The target is a DUF995 domain-containing protein from Paracoccaceae.

Target sequence: MRISFLAFLLTAATLAAAEETPVSTETFRAYAEGWTLYFEEDGEPFGAEAFRRDGTVTWKPEGGPCIDGVWGGDETGRICFLYPEAMACWRITRDGDGKIARMEDGSLEIRIVGRDRRPLVCGDEPAI

Starting nanobody, numbered sequentially rather than by an antibody scheme: EVQLVESGGGLVQTGGSLRLSCTASGSISSFLPIGWYRQVPGTQYELVAGISSDGIADYEDSVKGRFTISRDNAKNTLYLQMNSLKPEDTGMYYCAGVGRSDPRYSWGQGTQVTVSS

This is the structural model for those sequences.
């Protein structure tokens, strides 16, 4: 009687990326105040936002003019912005080394890819 | 969750004053920005005045020094004091706010402001 041992190959499935964790309003405020944050959508430049200590912001969409506004966040981690022609609320999560901002109405997801202390460069409206 | 009702609009002469009120029928977060928007006929909506999470008011340039935004959290009410009114201030004025449970900003029905020459 020959007993054959079958070698059991365990193929470990590759682990999915680490689960996202929420970023509180207080953590985000400490991260953003006094900084210019840079954003990408699907790996493409989306824009930059300068955060000031008084709760005012300046948004510069990629290829567009600077737009001034105000922001705030609540105790649930909801971060909201009022601009001249838009208003939106976002939630921030940490995904490994990066941060993801998702608009609460589900329409947009962008990634925070960096920050610096440089002011935004706001030029005159470009001639066409 | 939140319902917004604007009032206090009307017809007024150039140089006159109006006080707009916005009463909320639900919980509005005191930490989230709230504000007044207006639409002049034939134009896009514009933010007239907003309050940041720190209670700092910011104004559209054309209304600075003439308009004052304020809120009374005990009454769940937002105000816009409008002084030295000009014909270009004519429009429909909307209160914009968001409830603690609502994922999106809401508008009220609006209140009409008409400034005659």
């Amino acid at each position: 009687m020959r007993i054959s041992f079958l070698a059991f190959l365990l193929t470990a499935a590759t682990l999915a990326a680490a689960e996202e964790t929420p970023v509180s309003t207080e953590t985000f405020r400490a991260y953003a105040e006094g900084w210019t944050l840079y954003f990408e959508e699907d790996g493409e430049p989306f824009g930059a936002e300068a955060f000031r200590r008084d709760g005012t912001v300046t948004w510069k969409p990629e290829g567009g003019p600077c737009i001034d506004g105000v922001w705030g966040g609540d105790e649930t981690g909801r971060i909201c912005f009022l601009y001249p022609e838009a208003m939106a609320c976002w939630r921030i999560t940490r995904d490994g080394d990066g941060k993801i901002a998702r608009m609460e109405d589900g329409s947009l997801e962008i990634r925070i890819v960096g920050r610096d202390r440089r002011p935004l460069v706001c030029g005159d409206e470009p001639a066409i | 969750e939140v319902q917004l009702v604007e009032s206090g609009g009307g017809l007024v002469q150039t140089g006159g004053s109006l006080r707009l009120s916005c009463t909320a029928s639900g919980s509005i977060s005191s930490f989230l920005p709230i504000g007044w928007y207006r639409q002049v006929p034939g134009t896009q909506y514009e933010l007239v005045a907003g309050i940041s999470s720190d209670g700092i008011a910011d104004y559209e340039d054309s209304v600075k020094g003439r308009f004052t935004i304020s809120r009374d959290n005990a009454k769940n009410t937002l105000y816009l004091q409008m002084n030295s009114l000009k014909p270009e201030d004519t429009g429909m004025y909307y209160c914009a706010g968001v409830g603690r449970s609502d994922p999106r900003y809401s508008w009220g029905q609006g209140t009409q402001v008409t400034v005659s020459s």

Every structure and every effect on binding described here was predicted by computer, not measured.

The first step was Gly35→Ser/Val98→Asn. In the binder's CDR1, Gly35 grazed the target's Leu82, while Val98 in CDR3 lay at the edge of the target's Arg78 and Cys89. Predicted binding was far weaker, and the starting design was kept. The variant had no reliable docked structure. Both changes put polar groups beside largely nonpolar surface, which may have cost water contacts without supplying new partners, but their effects could not be separated.

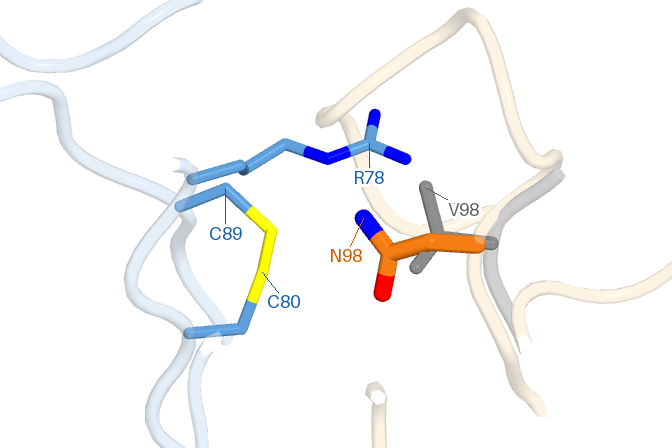
Val98→Asn overlaid on the earlier pose near Arg78, Cys80 and Cys89, with the old side chain gray, the new one orange and target residues blue. Only one of the repeated predictions is pictured each time, with dashes for its possible hydrogen bonds; the text follows the consensus of the predictions, so the two can differ.

Next came Pro33→Leu/Ser52→Ile. Pro33 in CDR1 rested against the target's Trp71, Gly72, Cys80 and Leu82, and Ser52 in CDR2 sat on the target's Gly55 and Val70. The pair ranked far worse than the starting design and was dropped. Its placement on the target was uncertain. Glycines let a partner approach a strand very closely, so bulkier side chains may not have fitted at either position.

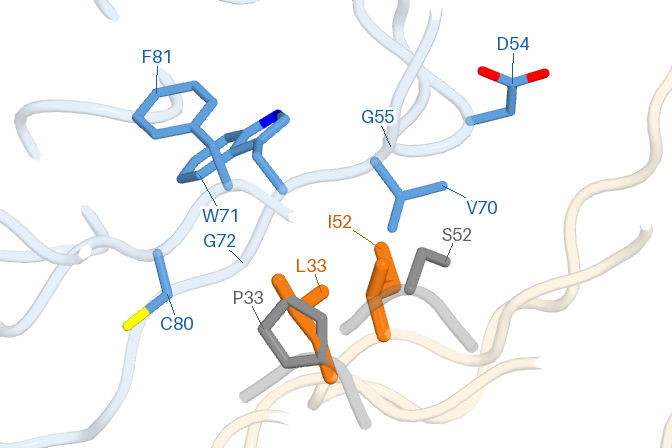
Pro33→Leu/Ser52→Ile, with target residues including Gly55, Val70, Trp71, Gly72 and Cys80.

Val98→Tyr, on its own, replaced the CDR3 valine that brushed the target's Arg78 and Cys89. This design came out behind in the prediction and was not kept. With no dependable model of the complex, the tyrosine's contacts were unknown. A light contact does not always mean spare room, and the ring may have been too large for the space.

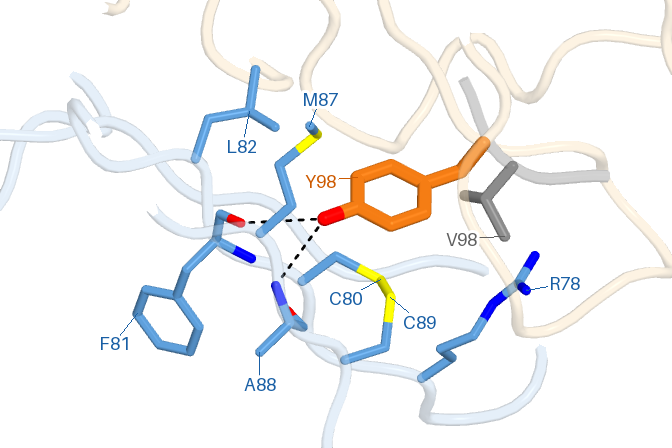
Val98→Tyr, with target residues including Arg78, Cys80, Leu82, Met87 and Cys89.

The following step combined Ile34→Asn/Arg100→Ile. Ile34 in CDR1 made only a glancing contact with the target's Leu82. Arg100 in CDR3 formed a salt bridge with the target's Glu75 and used its backbone to hydrogen-bond to the target's Arg78. Predicted affinity decreased sharply, so the starting design stayed. No convincing binding arrangement emerged. Isoleucine cannot form the salt bridge, and asparagine is a poor substitute at a position that usually faces a nanobody's core, so either change could have been responsible.

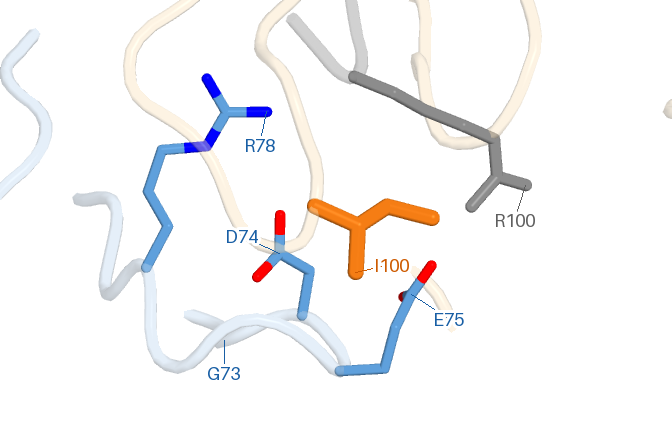
Arg100→Ile overlaid on the earlier pose, near the target's Gly73, Asp74, Glu75 and Arg78.

Gly50→Val added a branched side chain in CDR2, where the glycine had just reached the target's Leu82. The variant was predicted to bind far worse and was set aside. It could not be placed on the target with confidence. Valine suits leucine chemically, so size was the likelier problem: the absence of a side chain may have been what let the two surfaces meet.

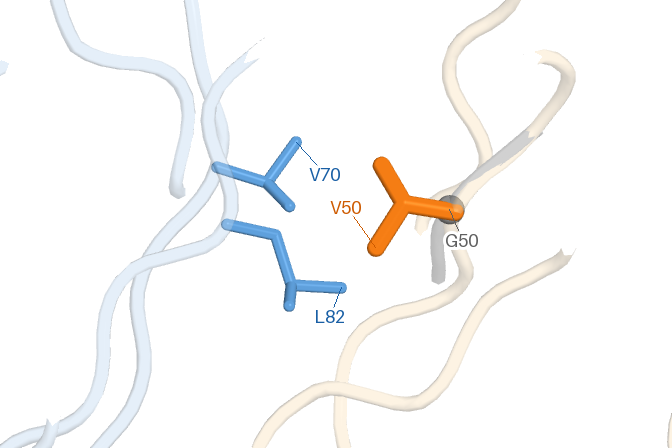
Gly50→Val overlaid on the earlier pose, beside the target's Val70 and Leu82.

Asp54→Glu lengthened an acidic side chain in the binder's CDR2. The aspartate had been close to the target's Glu33, another negative charge. Predicted affinity increased, and this became the best design so far. The binder's Glu54 formed a salt bridge with Arg29, on a target helix. The extra methylene probably let the same charge move from a repulsive neighbor to an attractive one.

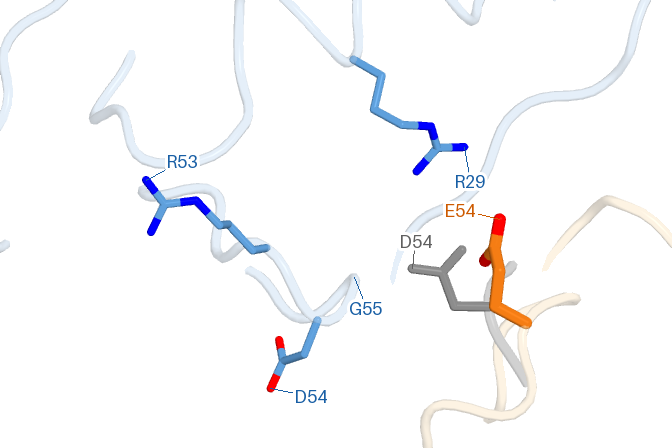
The binder's Asp54→Glu, with the target's Arg29, Arg53, Asp54 and Gly55.

With Glu54 in place, Ser53→Asn altered the adjacent CDR2 residue, which had no consistent contact with the target in that design. It ranked far worse than the best design so far, and the serine stayed. Asn53 did hydrogen-bond to the backbone of the target's Gly73, and the binder's Leu32 gained contact with the target's Arg78. In CDR3, however, Arg104 lost the target's Asp105, and Tyr105 pulled away from the target's Cys80 and Leu82. The new hydrogen bond seems to have come at the price of more valuable packing elsewhere.

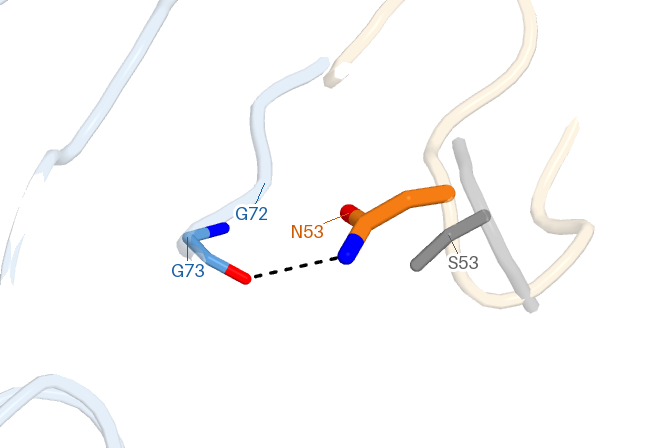
Ser53→Asn, next to the target's Gly72 and Gly73.

Ser29→Thr added a methyl group to a CDR1 residue that only skimmed the target's Asp74. Predicted binding became much weaker, and the change was discarded. Thr29 had no lasting contact with the target, although the binder's Pro33 picked up the target's Val70 and its Val98 picked up the target's Cys80. These contacts do not explain so large a drop.

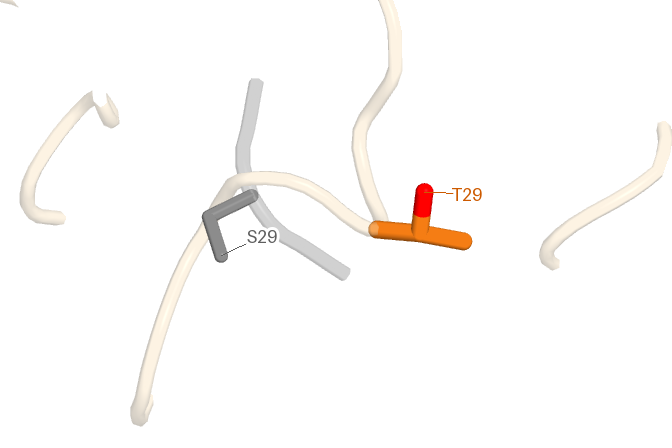
Ser29→Thr, with the earlier binder overlaid on the new pose and no target residue near enough to be drawn.

Leu32→Trp/Arg104→Lys then changed two loops at once. Leu32 in CDR1 nestled against the target's Gly73, Asp74 and Cys80, and Arg104 in CDR3 leaned on the target's Asp105. The result came out far behind in the prediction, and neither change was carried forward. The modelled complex was unreliable. Tryptophan may have overfilled the leucine's space, while lysine kept the positive charge but gave up arginine's broad, flat tip. The step could not show which mattered.

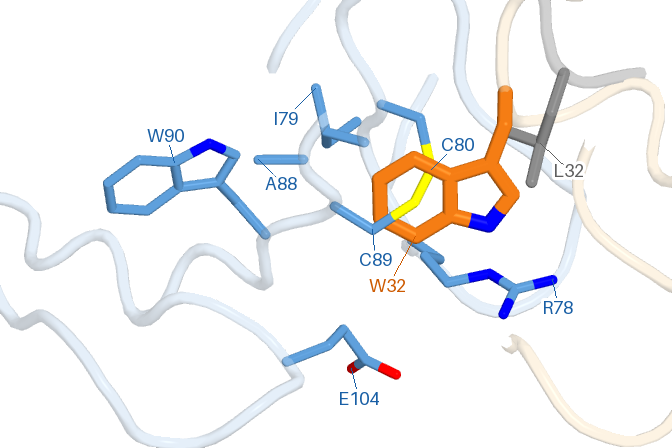
Leu32→Trp overlaid on the earlier pose, among target residues including Arg78, Cys80, Cys89, Trp90 and Glu104.

Pro33→Ser/Tyr105→Asn involved two binder residues with overlapping footprints. Pro33 covered the target's Trp71, Gly72, Cys80 and Leu82, and Tyr105 in CDR3 lay across the target's Cys80, Leu82, Met87 and Cys89. The design was predicted to bind much worse and was rejected. No trustworthy pose was found. Replacing both rings with small polar side chains probably left this hydrophobic patch poorly covered.

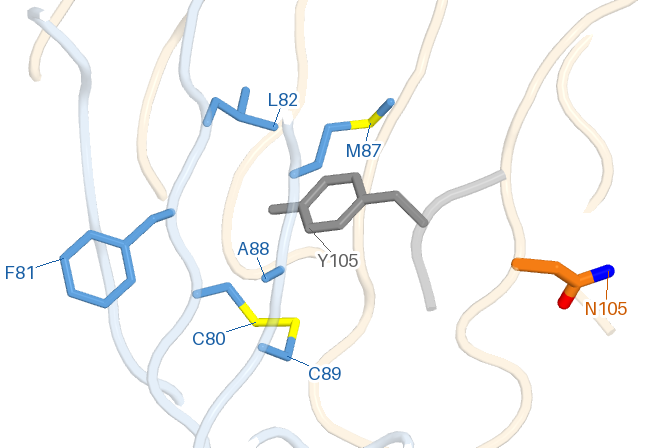
Tyr105→Asn overlaid on the earlier pose, with target residues including Cys80, Leu82, Met87 and Cys89.

Ile34→Val trimmed one carbon from the CDR1 residue on the fringe of the target's Leu82. Predicted affinity decreased steeply, so isoleucine was retained. Val34 kept the same faint contact, leaving the interface with no explanation to offer. Given that the earlier variant containing Asn34 also fared badly in the prediction, the full isoleucine may be needed to support the loop from inside the nanobody.

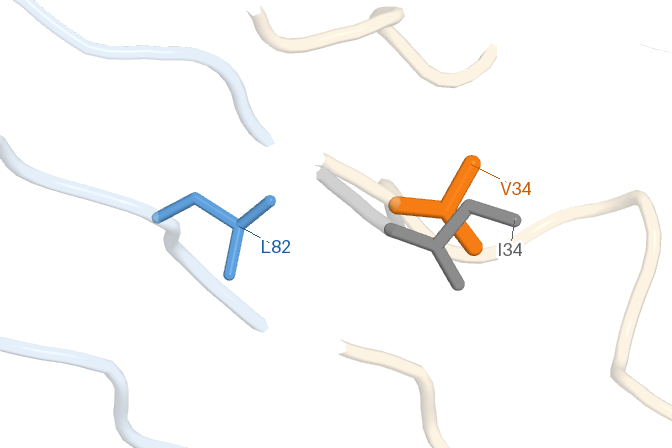
Ile34→Val, near the target's Leu82.

Tyr105→Asn was then tried alone, removing the CDR3 ring that spanned the target's Cys80, Leu82, Met87 and Cys89. It ranked far worse, and the best design so far was unchanged. Its position on the target was unresolved. This change was therefore enough to cause a large predicted loss without Pro33→Ser, probably because a short amide cannot cover a surface of leucine and sulfur-containing side chains.

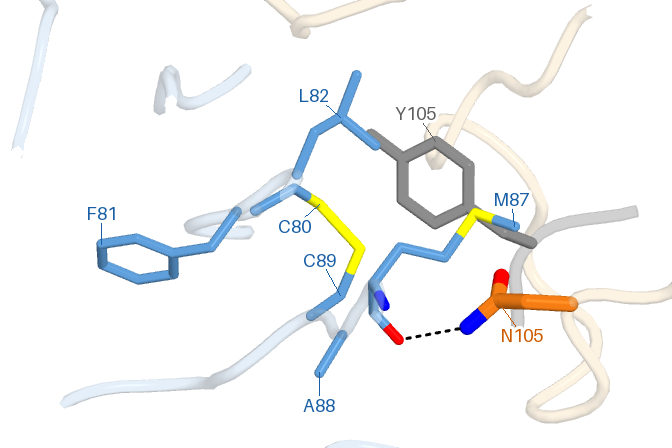
Tyr105→Asn, with target residues including Cys80, Phe81, Leu82, Met87 and Cys89.

Tyr105→Leu offered the same target patch, from Cys80 and Leu82 to Met87 and Cys89, a nonpolar side chain in place of the tyrosine. Predicted binding was far weaker, and Tyr105 remained. Here too the model gave no credible complex. Since neither leucine nor asparagine could stand in, hydrophobicity alone appears insufficient, and the site probably needs the reach and flat face of an aromatic ring.

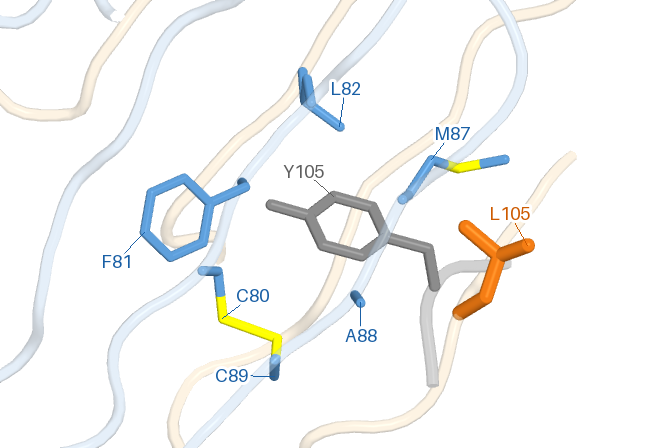
Tyr105→Leu overlaid on the earlier pose, with target residues including Cys80, Leu82, Met87 and Cys89.

Gly35→Glu put a long acidic side chain in CDR1, where glycine had lightly met the target's Leu82. The variant came out far behind in the prediction and was abandoned. It had no well-defined binding mode. Together with the earlier variant containing Ser35, this suggests a tight, nonpolar spot with little tolerance for added bulk or polarity.

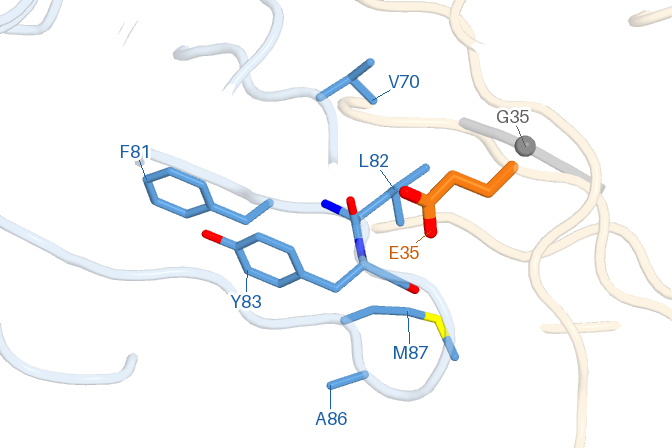
Gly35→Glu overlaid on the earlier pose, with target residues including Val70, Leu82, Tyr83 and Met87.

Ile56→Val/Asp58→Tyr returned to CDR2. The binder's Ile56 rested on the target's Asp54, and its Asp58 was in marginal contact with the target's Asp68, Gly69 and Val70. The pair was predicted to bind better and, added to Glu54, gave the new best design so far. Val56 kept the contact with the target's Asp54, while Tyr58 settled against the target's Asp68 and Val70. Exchanging a negative charge near an aspartate for a ring that can lie along the strand is a plausible explanation, though neither change was tested alone.

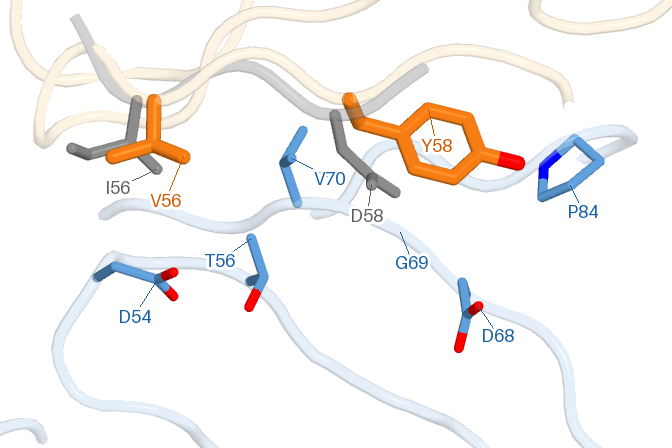
Ile56→Val/Asp58→Tyr, with target residues including Asp54, Thr56, Asp68, Gly69 and Val70.

Val56→Ala further shortened the CDR2 side chain that sat against the target's Asp54. Predicted binding was stronger, and the alanine was kept. Ala56 now contacted the target's Gly55, while a backbone-to-backbone hydrogen bond between the binder's Ser53 and the target's Trp71 disappeared. The smaller side chain may have fitted more closely against the glycine while holding less hydrocarbon next to a charged aspartate.

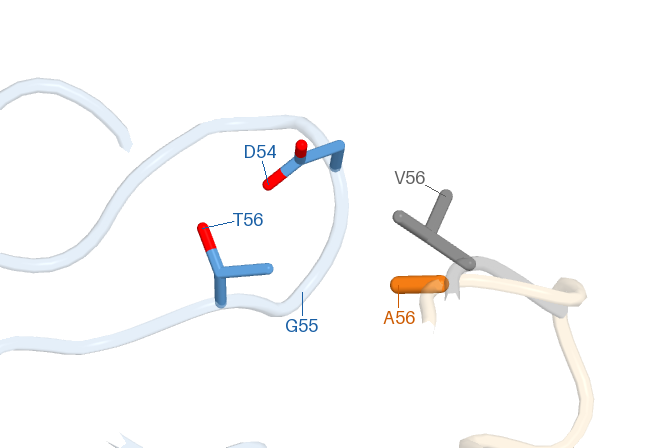
Val56→Ala, beside the target's Asp54, Gly55 and Thr56.

That design was the best overall. It carried Asp54→Glu/Ile56→Ala/Asp58→Tyr, all in CDR2, ranked far better than the starting nanobody and had a confidently predicted interface.

Final sequence: EVQLVESGGGLVQTGGSLRLSCTASGSISSFLPIGWYRQVPGTQYELVAGISSEGAAYYEDSVKGRFTISRDNAKNTLYLQMNSLKPEDTGMYYCAGVGRSDPRYSWGQGTQVTVSS

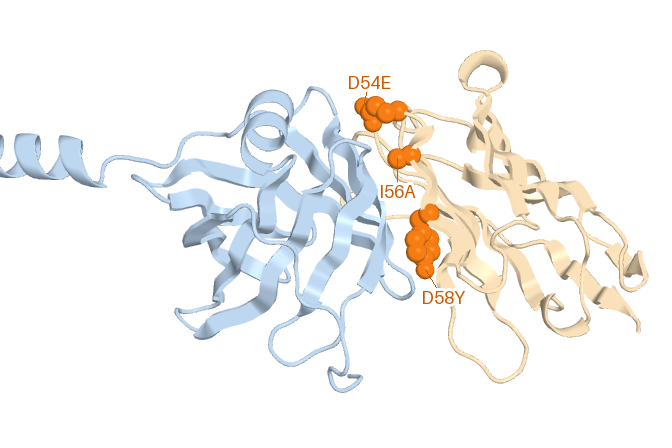
The whole final complex, with the target pale blue, the binder pale orange and the side chains that differ from the start shown as orange spheres.

For this target, the predictions favor close coverage of the hydrophobic strand surface formed by Cys80, Leu82, Met87 and Cys89. The clearest preference is for a large aromatic side chain at binder position 105, where tyrosine outranked both leucine and asparagine. The binder's Leu32, Pro33 and Val98 complete that cover with modest nonpolar side chains. Its framework also contributes, although it was never varied: Tyr37 and Trp107 contact the target's Met87, Tyr37 hydrogen-bonds to the backbone of the target's Tyr83 and Ala86, and Leu47 lies along target residues 82 to 84. At the polar rim, the binder's Arg100 pairs with the target's Glu75, and the backbone of binder residues 99, 100 and 102 hydrogen-bonds to the target's Arg78.

The predicted gains lay in CDR2. They favor alanine at binder position 56, against the target's Gly55, and glutamate over aspartate at 54, though its salt bridge to the target's Arg29 was not among the final model's contacts. Tyrosine at 58, against the target's Asp68, appears to suit the site but was only introduced as part of a pair. The predictions argue against adding side chains at the binder's Gly35 and Gly50, putting a bulky ring at 98, or shortening Ile34. They also favor leaving the binder's Ser29 and Ser53 alone, since even small additions at these lightly engaged positions brought large predicted losses.